Student: The target is small ribosomal subunit protein eS24 from a Candidatus Bathyarchaeota archaeon.

Target sequence: MSKLSIRKVKTLENPLLYRKEYVLAIIHDASSTPSRDTLREEISKQLGVNKDLVVVRKIKTDFGTNVAKVEVHVYDSREKMLEIEPEYILRRNKIIESKK

Starting minibinder sequence: SSEDIEEAKKIVRKIVKKAKKDKKYKDKEDVRKLVKLAKKNPKLIKLVDYVQNLFNGPDDDDDEKDYERILKLLEELIEKLQ

Computed backbone of the complex, before any changes:
């Protein structure tokens, strides 16, 4: 059974940008850092929000630890998320495909 | 208004110039000015997000390309703003 312990380090509402912003400490096994897709799934379940509105902005793992610091945005709507988040971030999170 | 857009562009050009020379460069007053302008003109909302992301810095272990990408996006965005 895979377990990710999630602790909120910082929570900020940002109404100008139509989102909530979180800094999370994620404690995992001493294996590899979880993927962005795994993180979006687990974070959305724990926060009780739609995974499609969750953007993983940044993942930082301290060397030699099982703790990852993850910066997350949770948008009010998909429309605002697509309008505001940089496209490379959206692509990295597999929310959109590359534009041509 | 066009005056708000030009003021925002001036602020962002300063930020980009200094951030290219110093990845630790931050200026809370400039962020406050951009927020005030963005409350008046929704076209400027992306500038606030991008500058906040830039000042959050590149990760110690993460892709420094993200820092350069945000700088490029800021330059592109101010070129498009009318």
């Amino acid at each position: 059974m895979s377990k990710l312990s999630i602790r909120k380090v910082k929570t900020l509402e940002n109404p100008l940008l139509y989102r909530k912003e979180y800094v999370l400490a994620i404690i995992h096994d001493a294996s590899s850092t979880p993927s962005r897709d795994t993180l979006r799934e687990e974070i959305s379940k724990q926060l009780g929000v739609n995974k499609d509105l969750v953007v993983v902005r940044k993942i930082k793992t301290d060397f030699g630890t099982n703790v990852a610091k993850v910066e997350v945005h949770v948008y009010d709507s998909r429309e605002k998320m697509l309008e505001i988040e940089p496209e490379y971030i959206l692509r990295r999170n597999k929310i959109i495909e590359s534009k041509k | 208004s066009s005056e708000d857009i030009e003021e925002a562009k001036k602020i962002v050009r300063k930020i980009v110039k200094k951030a290219k020379k110093d990845k630790k460069y931050k200026d809370k007053e400039d962020v406050r000015k951009l927020v005030k302008l963005a409350k008046k003109n929704p076209k400027l909302i992306k500038l606030v997000d991008y500058v906040q992301n830039l000042f959050n810095g590149p990760d110690d272990d993460d892709d420094e390309k993200d820092y350069e990408r945000i700088l490029k996006l800021l330059e592109e965005l101010i070129e498009k703003l009318q």

Tutor: All structures and binding outcomes here are predictions from modelled interfaces, not measurements.

Student: What does N56K/D62E do to the starting binder?

Tutor: N56, in helix 3, hydrogen-bonds to the target's E71 and, through backbone, K58. D62, in helix 4, only grazes K58. With both edits the modelled interface improves, making this the running best. K56 forms a salt bridge with target E71, E62 forms one with R92, and the binder's D63 picks up K58. Better charge pairing probably helps, though neither edit can be credited alone.

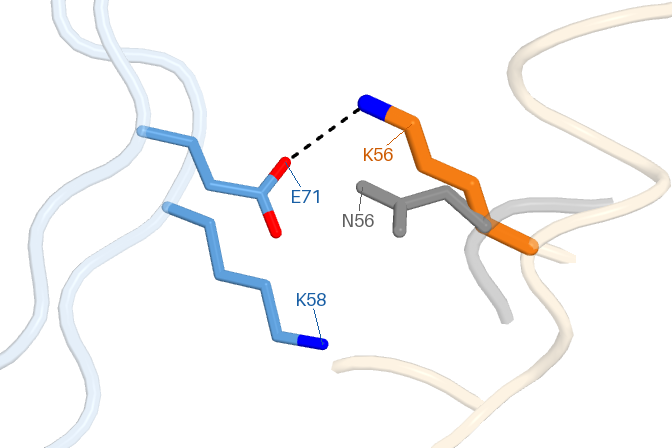
N56K is shown near target K58 and E71, with the old side chain gray, the new one orange and target residues blue. Throughout, dashed lines are the polar contacts of just the one model drawn; the text goes by what most predictions agree on, which may be fewer bonds.

Student: How about D66A, also in helix 4?

Tutor: D66 lies against the target's Y88 and forms a salt bridge with R92. The variant is predicted to bind far worse. Alanine keeps neither contact, and the binder's I70 loses Y88 too. The aspartate appears to anchor this helix through both charge and packing.

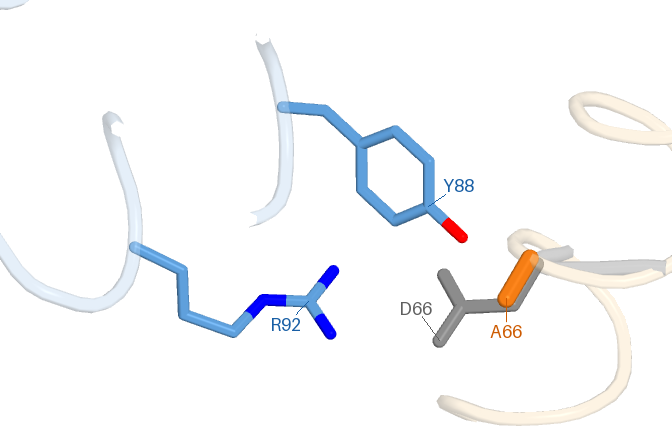
D66A is shown with target Y88 and R92.

Student: And D60S/L73E?

Tutor: D60, in the loop before helix 4, has no steady partner, while L73, within that helix, packs against target Y88. The modelled interface deteriorates sharply. S60 has no partner either, and E73 only brushes the target's P86 and Y88. I suspect the cost comes from putting a charge where leucine covered an aromatic ring, although the serine may contribute.

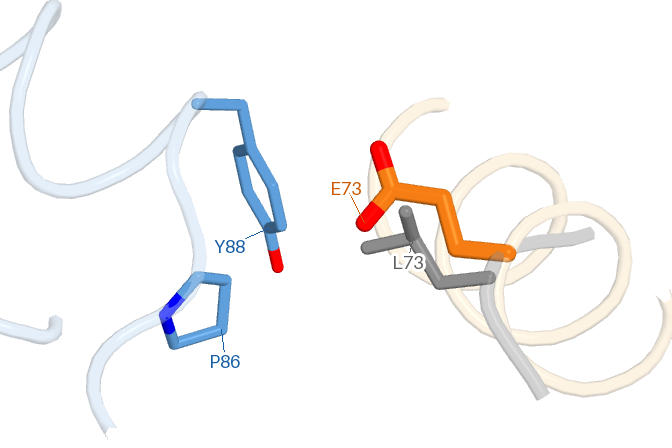
L73E is shown with target P86 and Y88.

Student: K56F/L73K changes the lysine paired with target E71 and that same leucine on Y88. What follows?

Tutor: The pair is predicted to be severely damaging. No reliable bound arrangement emerges, so there are no new contacts to describe. Giving up a salt bridge and a hydrophobic contact together may be too much.

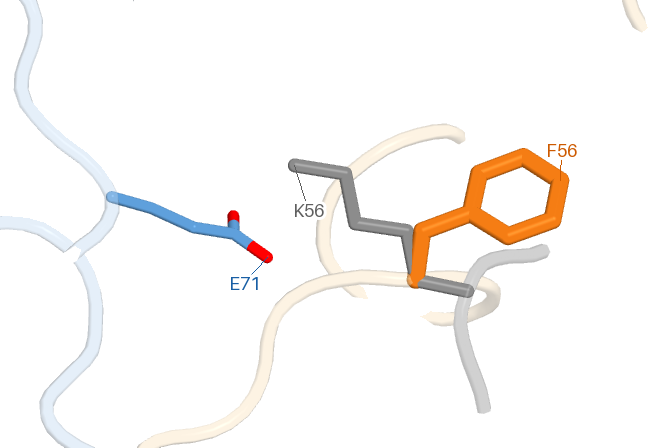
K56F is shown with target E71.

Student: What if K56L alone replaces the lysine that pairs with target E71?

Tutor: That is expected to reduce affinity. Leucine hardly reaches E71 and cannot complement its charge, which suggests lysine is useful at this stage. The running best remains N56K/D62E.

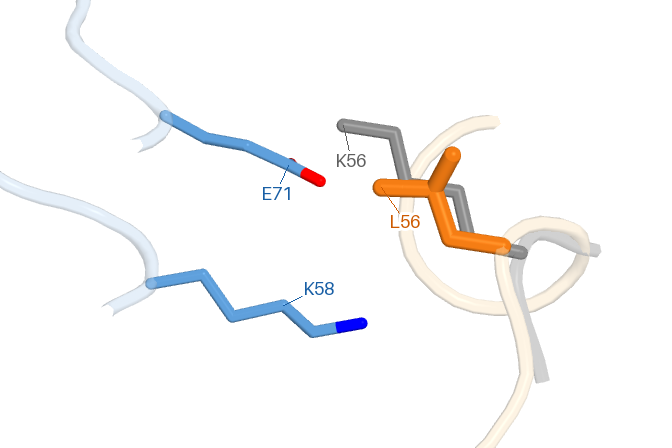
K56L is shown with target K58 and E71.

Student: What does D49A change in helix 3?

Tutor: D49 packs against the target's L17 and I84 and forms salt bridges with R19 and R57, but it also sits near the like-charged E85. The variant is predicted to bind better and becomes the running best. A49 keeps only L17. Around it, binder V48 gains L17, and Q52 and N53 hydrogen-bond to target N14 and R57, respectively, while K56 loses its bridge to E71. Burying a carboxylate among hydrophobic groups and near another acid may cost more than its salt bridges repay.

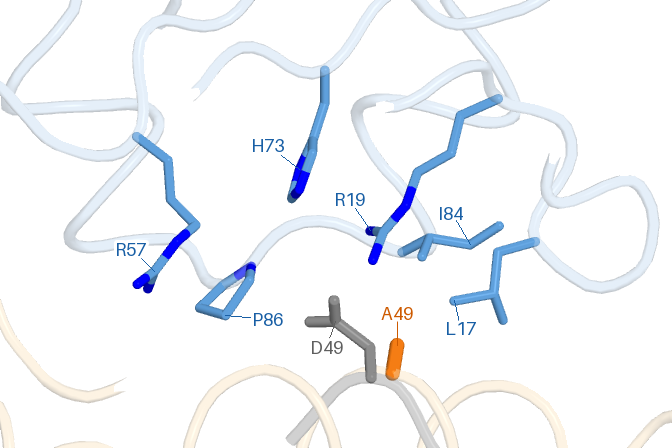
D49A is shown with target L17, R19, R57, H73, I84 and P86.

Student: Building on that, what about V31F/N53D?

Tutor: V31, in helix 2, has no stable target contact. N53, in helix 3, hydrogen-bonds to the target's R57 and Y88. These edits are expected to enhance affinity, and both join the running best. D53 makes a salt bridge with R57, while binder Q52 gains target E21 and binder D59 gains K58. F31 still has no partner. The new charge pair at 53 is the likelier explanation, but an indirect effect of phenylalanine remains possible.

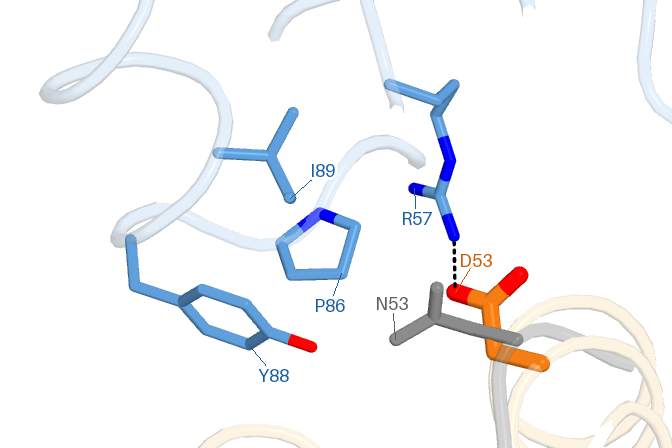
N53D is shown with target R57, P86, Y88 and I89.

Student: A49 now touches just the target's L17. How does A49E fare?

Tutor: A large loss of affinity is expected. Glutamate reaches target L17, I84 and P86 and restores the salt bridges with R19 and R57, but it also brings negative charge back beside E85. Both acids fare worse than alanine here, so this partly hydrophobic site seems to disfavor a carboxylate despite the extra contacts.

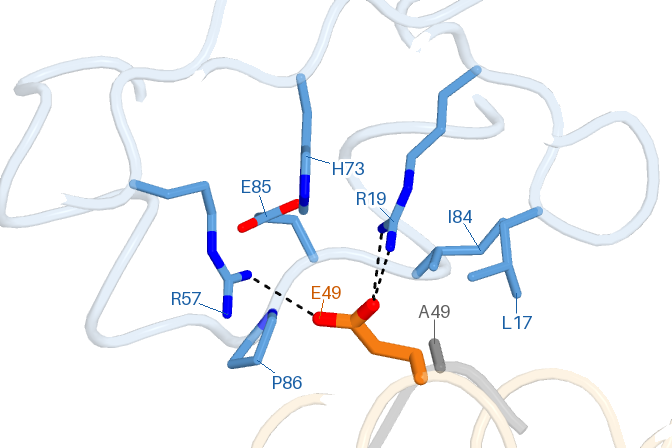
A49E is shown with target L17, R19, R57, H73, I84, E85 and P86.

Student: What happens with V48S/D66V?

Tutor: V48, in helix 3, rests on the target's L16 and L17, and D66 holds Y88 and R92. This variant is predicted to bind much worse. Serine scarcely touches the leucines, and V66 keeps Y88 but cannot pair with R92. Either loss could matter, and the second echoes D66A.

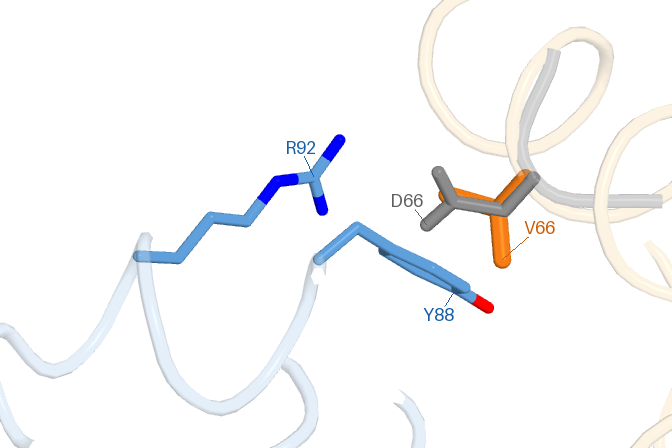
D66V is shown with target Y88 and R92.

Student: And K46Y/R69Y, which introduces two tyrosines?

Tutor: K46, in helix 3, lightly touches target E83 and I84. R69, in helix 4, packs against Y88 close to the like-charged R92. The modelled interface deteriorates markedly. Y46 only skims E83, and Y69 keeps Y88 without the repulsion. However, although binder I70 gains Y88, L73 loses it, and A38 loses target L16. The rings may disturb how the helices sit, but the contacts don't settle which is responsible.

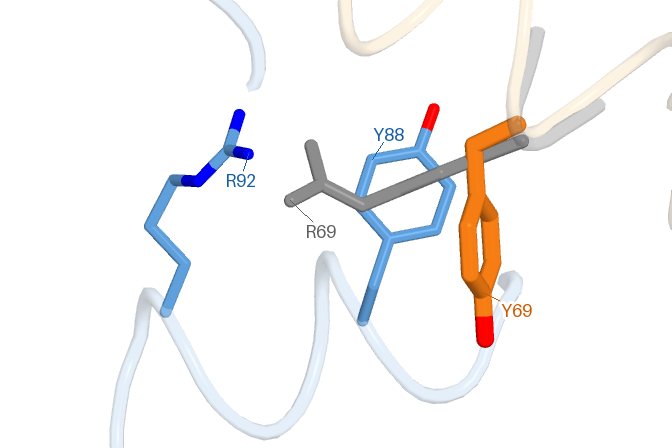
R69Y is shown with target Y88 and R92.

Student: V48A/D59M changes the valine on target L16 and L17, plus the loop aspartate paired with K58. What is the prediction?

Tutor: It is predicted to be highly damaging. A48 loses both leucines, and M59 makes only glancing contact with the target's K58 and K60. As with serine, a smaller residue at 48 plausibly leaves hydrophobic surface uncovered, though the lost salt bridge complicates that reading.

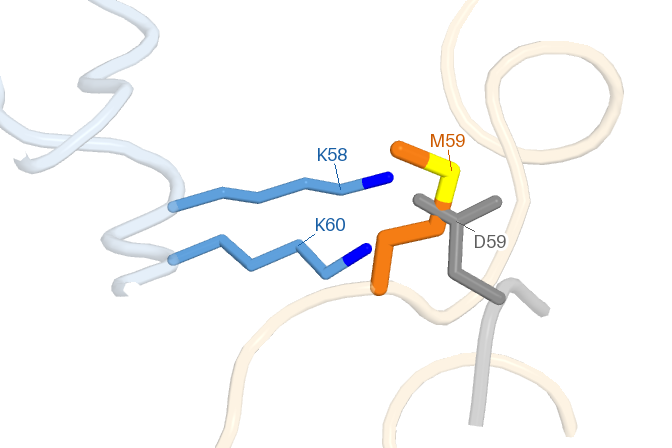
D59M is shown with target K58 and K60.

Student: What about D63E/R69K, in helix 4?

Tutor: D63 forms a salt bridge with target K58, and R69 lies on Y88 near R92. The pair is predicted to be tolerated, with no clear gain, so it is not kept. E63 retains the bridge and adds packing against K58, while K69 mirrors arginine's contacts. Preserving both charges probably preserves their roles.

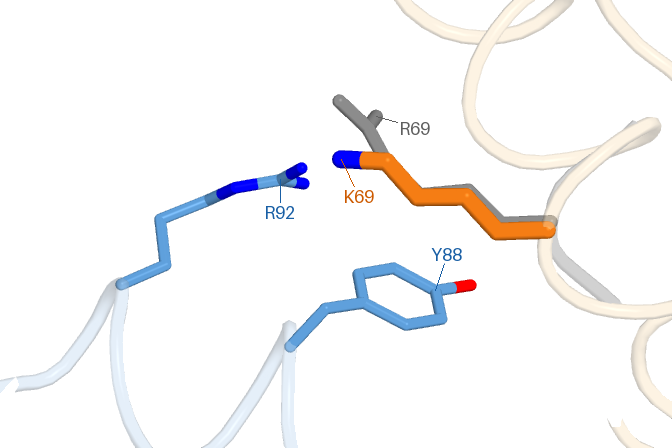
R69K is shown with target Y88 and R92.

Student: D59E/D63E lengthens two aspartates that pair with target K58. Does length matter?

Tutor: Predicted binding stays about the same, and the running best stands. Both glutamates keep their salt bridges, and E63 again packs against the lysine. That flexible side chain can presumably meet acids of either length.

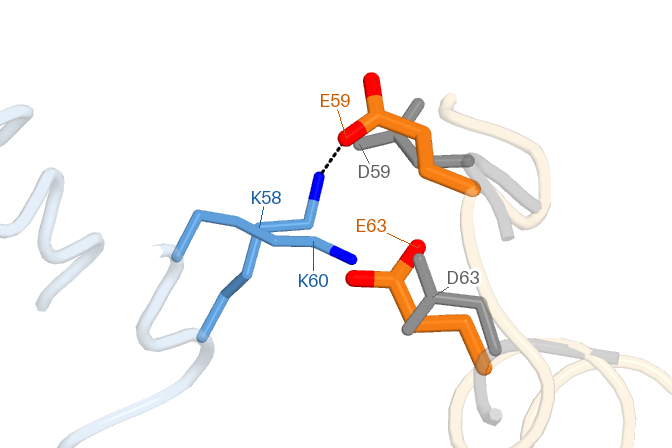
D59E and D63E are shown with target K58 and K60.

Student: Y50, in helix 3, sits against the target's P86. What does Y50F do?

Tutor: The modelled interface is essentially unchanged, so tyrosine stays. Phenylalanine packs against P86 too, suggesting that the ring supplies the contact and the hydroxyl adds little.

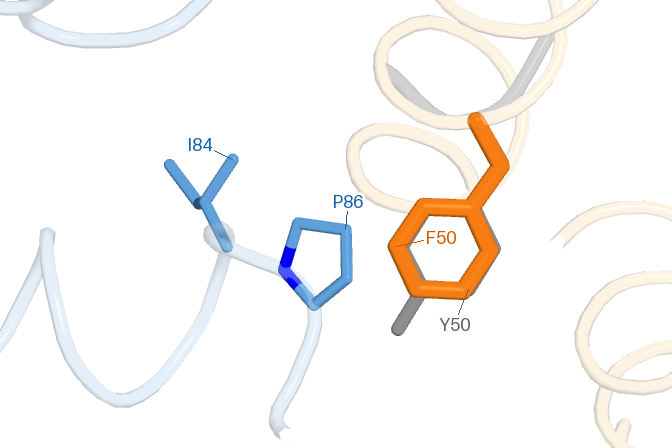
Y50F is shown with target I84 and P86.

Student: And V48Y, at the valine covering target L16 and L17?

Tutor: Affinity is expected to hold roughly level, and the edit is not carried forward. Tyrosine covers both leucines and hydrogen-bonds to target N14, but binder Q52 loses N14 and A38 loses L16. There seems to be room for a large residue, with gains and losses cancelling.

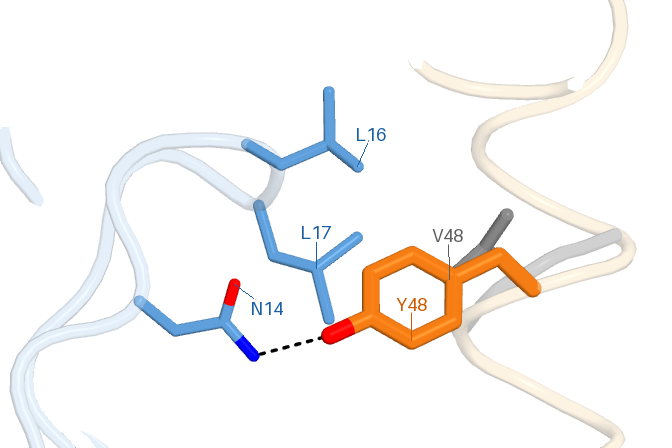
V48Y is shown with target N14, L16 and L17.

Student: How does D53F/D60Y compare?

Tutor: In the running best, D53 pairs with target R57, and the binder's D60 pairs with the target's K60. The variant is predicted to bind worse. F53 packs against target R57, Y88 and I89, Y60 barely reaches K58 and K60, and binder D63 loses K58. The added packing apparently cannot replace the salt bridges along this basic surface.

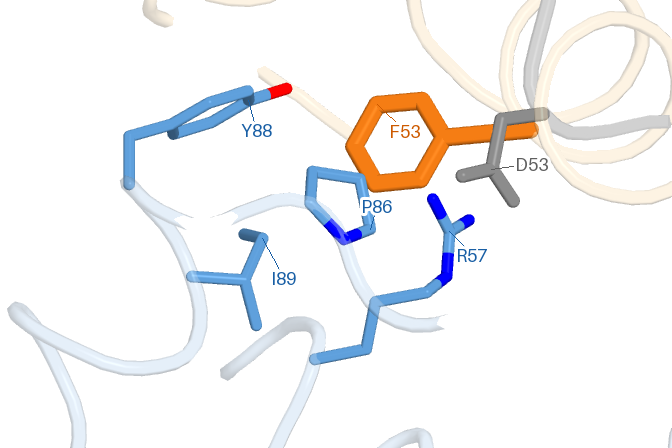
D53F is shown with target R57, P86, Y88 and I89.

Student: What does V35L/D59Q bring?

Tutor: V35, in helix 2, just grazes target L16, while D59 pairs with K58. These edits are predicted to be tolerated without benefit, and neither is kept. L35 remains peripheral and Q59 has no steady partner, but binder D60 switches from target K60 to K58. Neighboring acids may cover for one another, which also points toward position 48 as the larger problem in V48A/D59M.

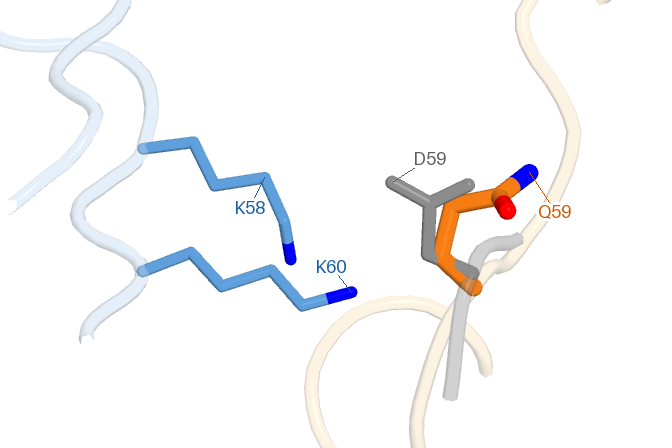
D59Q is shown with target K58 and K60.

Student: And D63E/E64I?

Tutor: D63 pairs with target K58, and its neighbor E64 has no lasting target contact. The modelled interface neither improves nor deteriorates appreciably, so the running best stays. E63 keeps the bridge and packs against K58, and binder I70 gains Y88. I64 finds no partner, probably explaining why its hydrophobicity adds nothing evident.

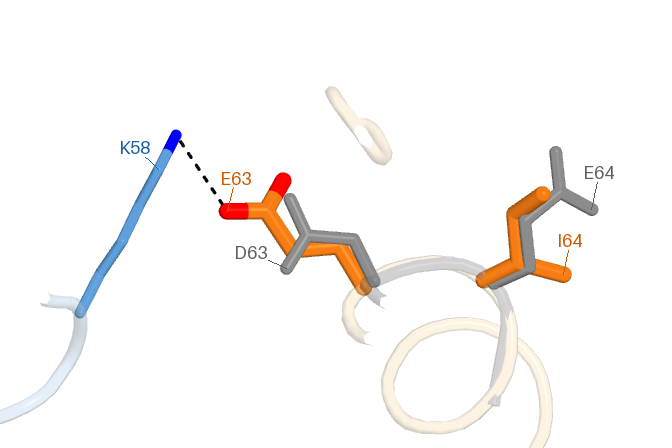
D63E and E64I are shown with target K58.

Student: Which design comes out best overall?

Tutor: The one carrying V31F/D49A/N53D/N56K/D62E. It is predicted to bind far better than the start, with a confidently modelled interface.

Final sequence: SSEDIEEAKKIVRKIVKKAKKDKKYKDKEDFRKLVKLAKKNPKLIKLVAYVQDLFKGPDDDEDEKDYERILKLLEELIEKLQ

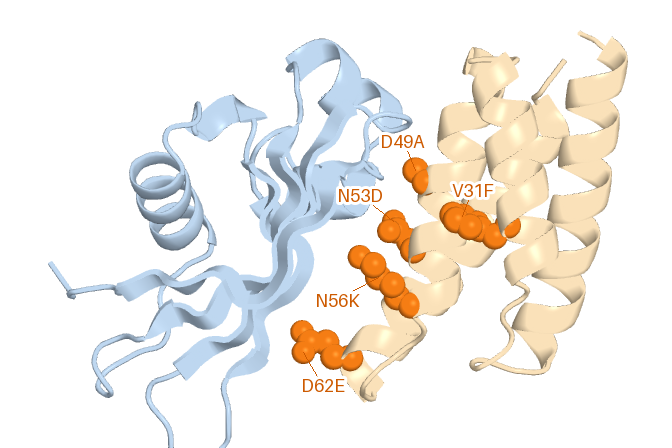
The final complex is shown with the target pale blue, the binder pale orange and side chains that differ from the start as orange spheres.

Student: So what does this target want from a binder?

Tutor: The predictions favor hydrophobic cover beside well-placed acids, mainly from helices 3 and 4. Over the target's L16 and L17, binder position 48 suits valine or tyrosine, and 49 suits alanine. An aromatic ring at 50 meets target P86, and leucine at 73 meets Y88. In the final model, binder A38 and I45 extend the packing, and Q52 hydrogen-bonds to target N14 and E21.

The clearest case for an acid is binder D66, against target Y88 and R92. Aspartate at 53 also appears to suit target R57, while the acids at 59, 60 and 63 serve K58 and K60 with more latitude. Lysine is favored over leucine at 56, although its early bridge to target E71 does not survive into the final model.

The predictions argue against an acid at 49 or removing the one at 66. With less certainty, because the edits come in pairs, they also disfavor shrinking 48, charging 73, or placing aromatic rings at both 46 and 69 or both 53 and 60.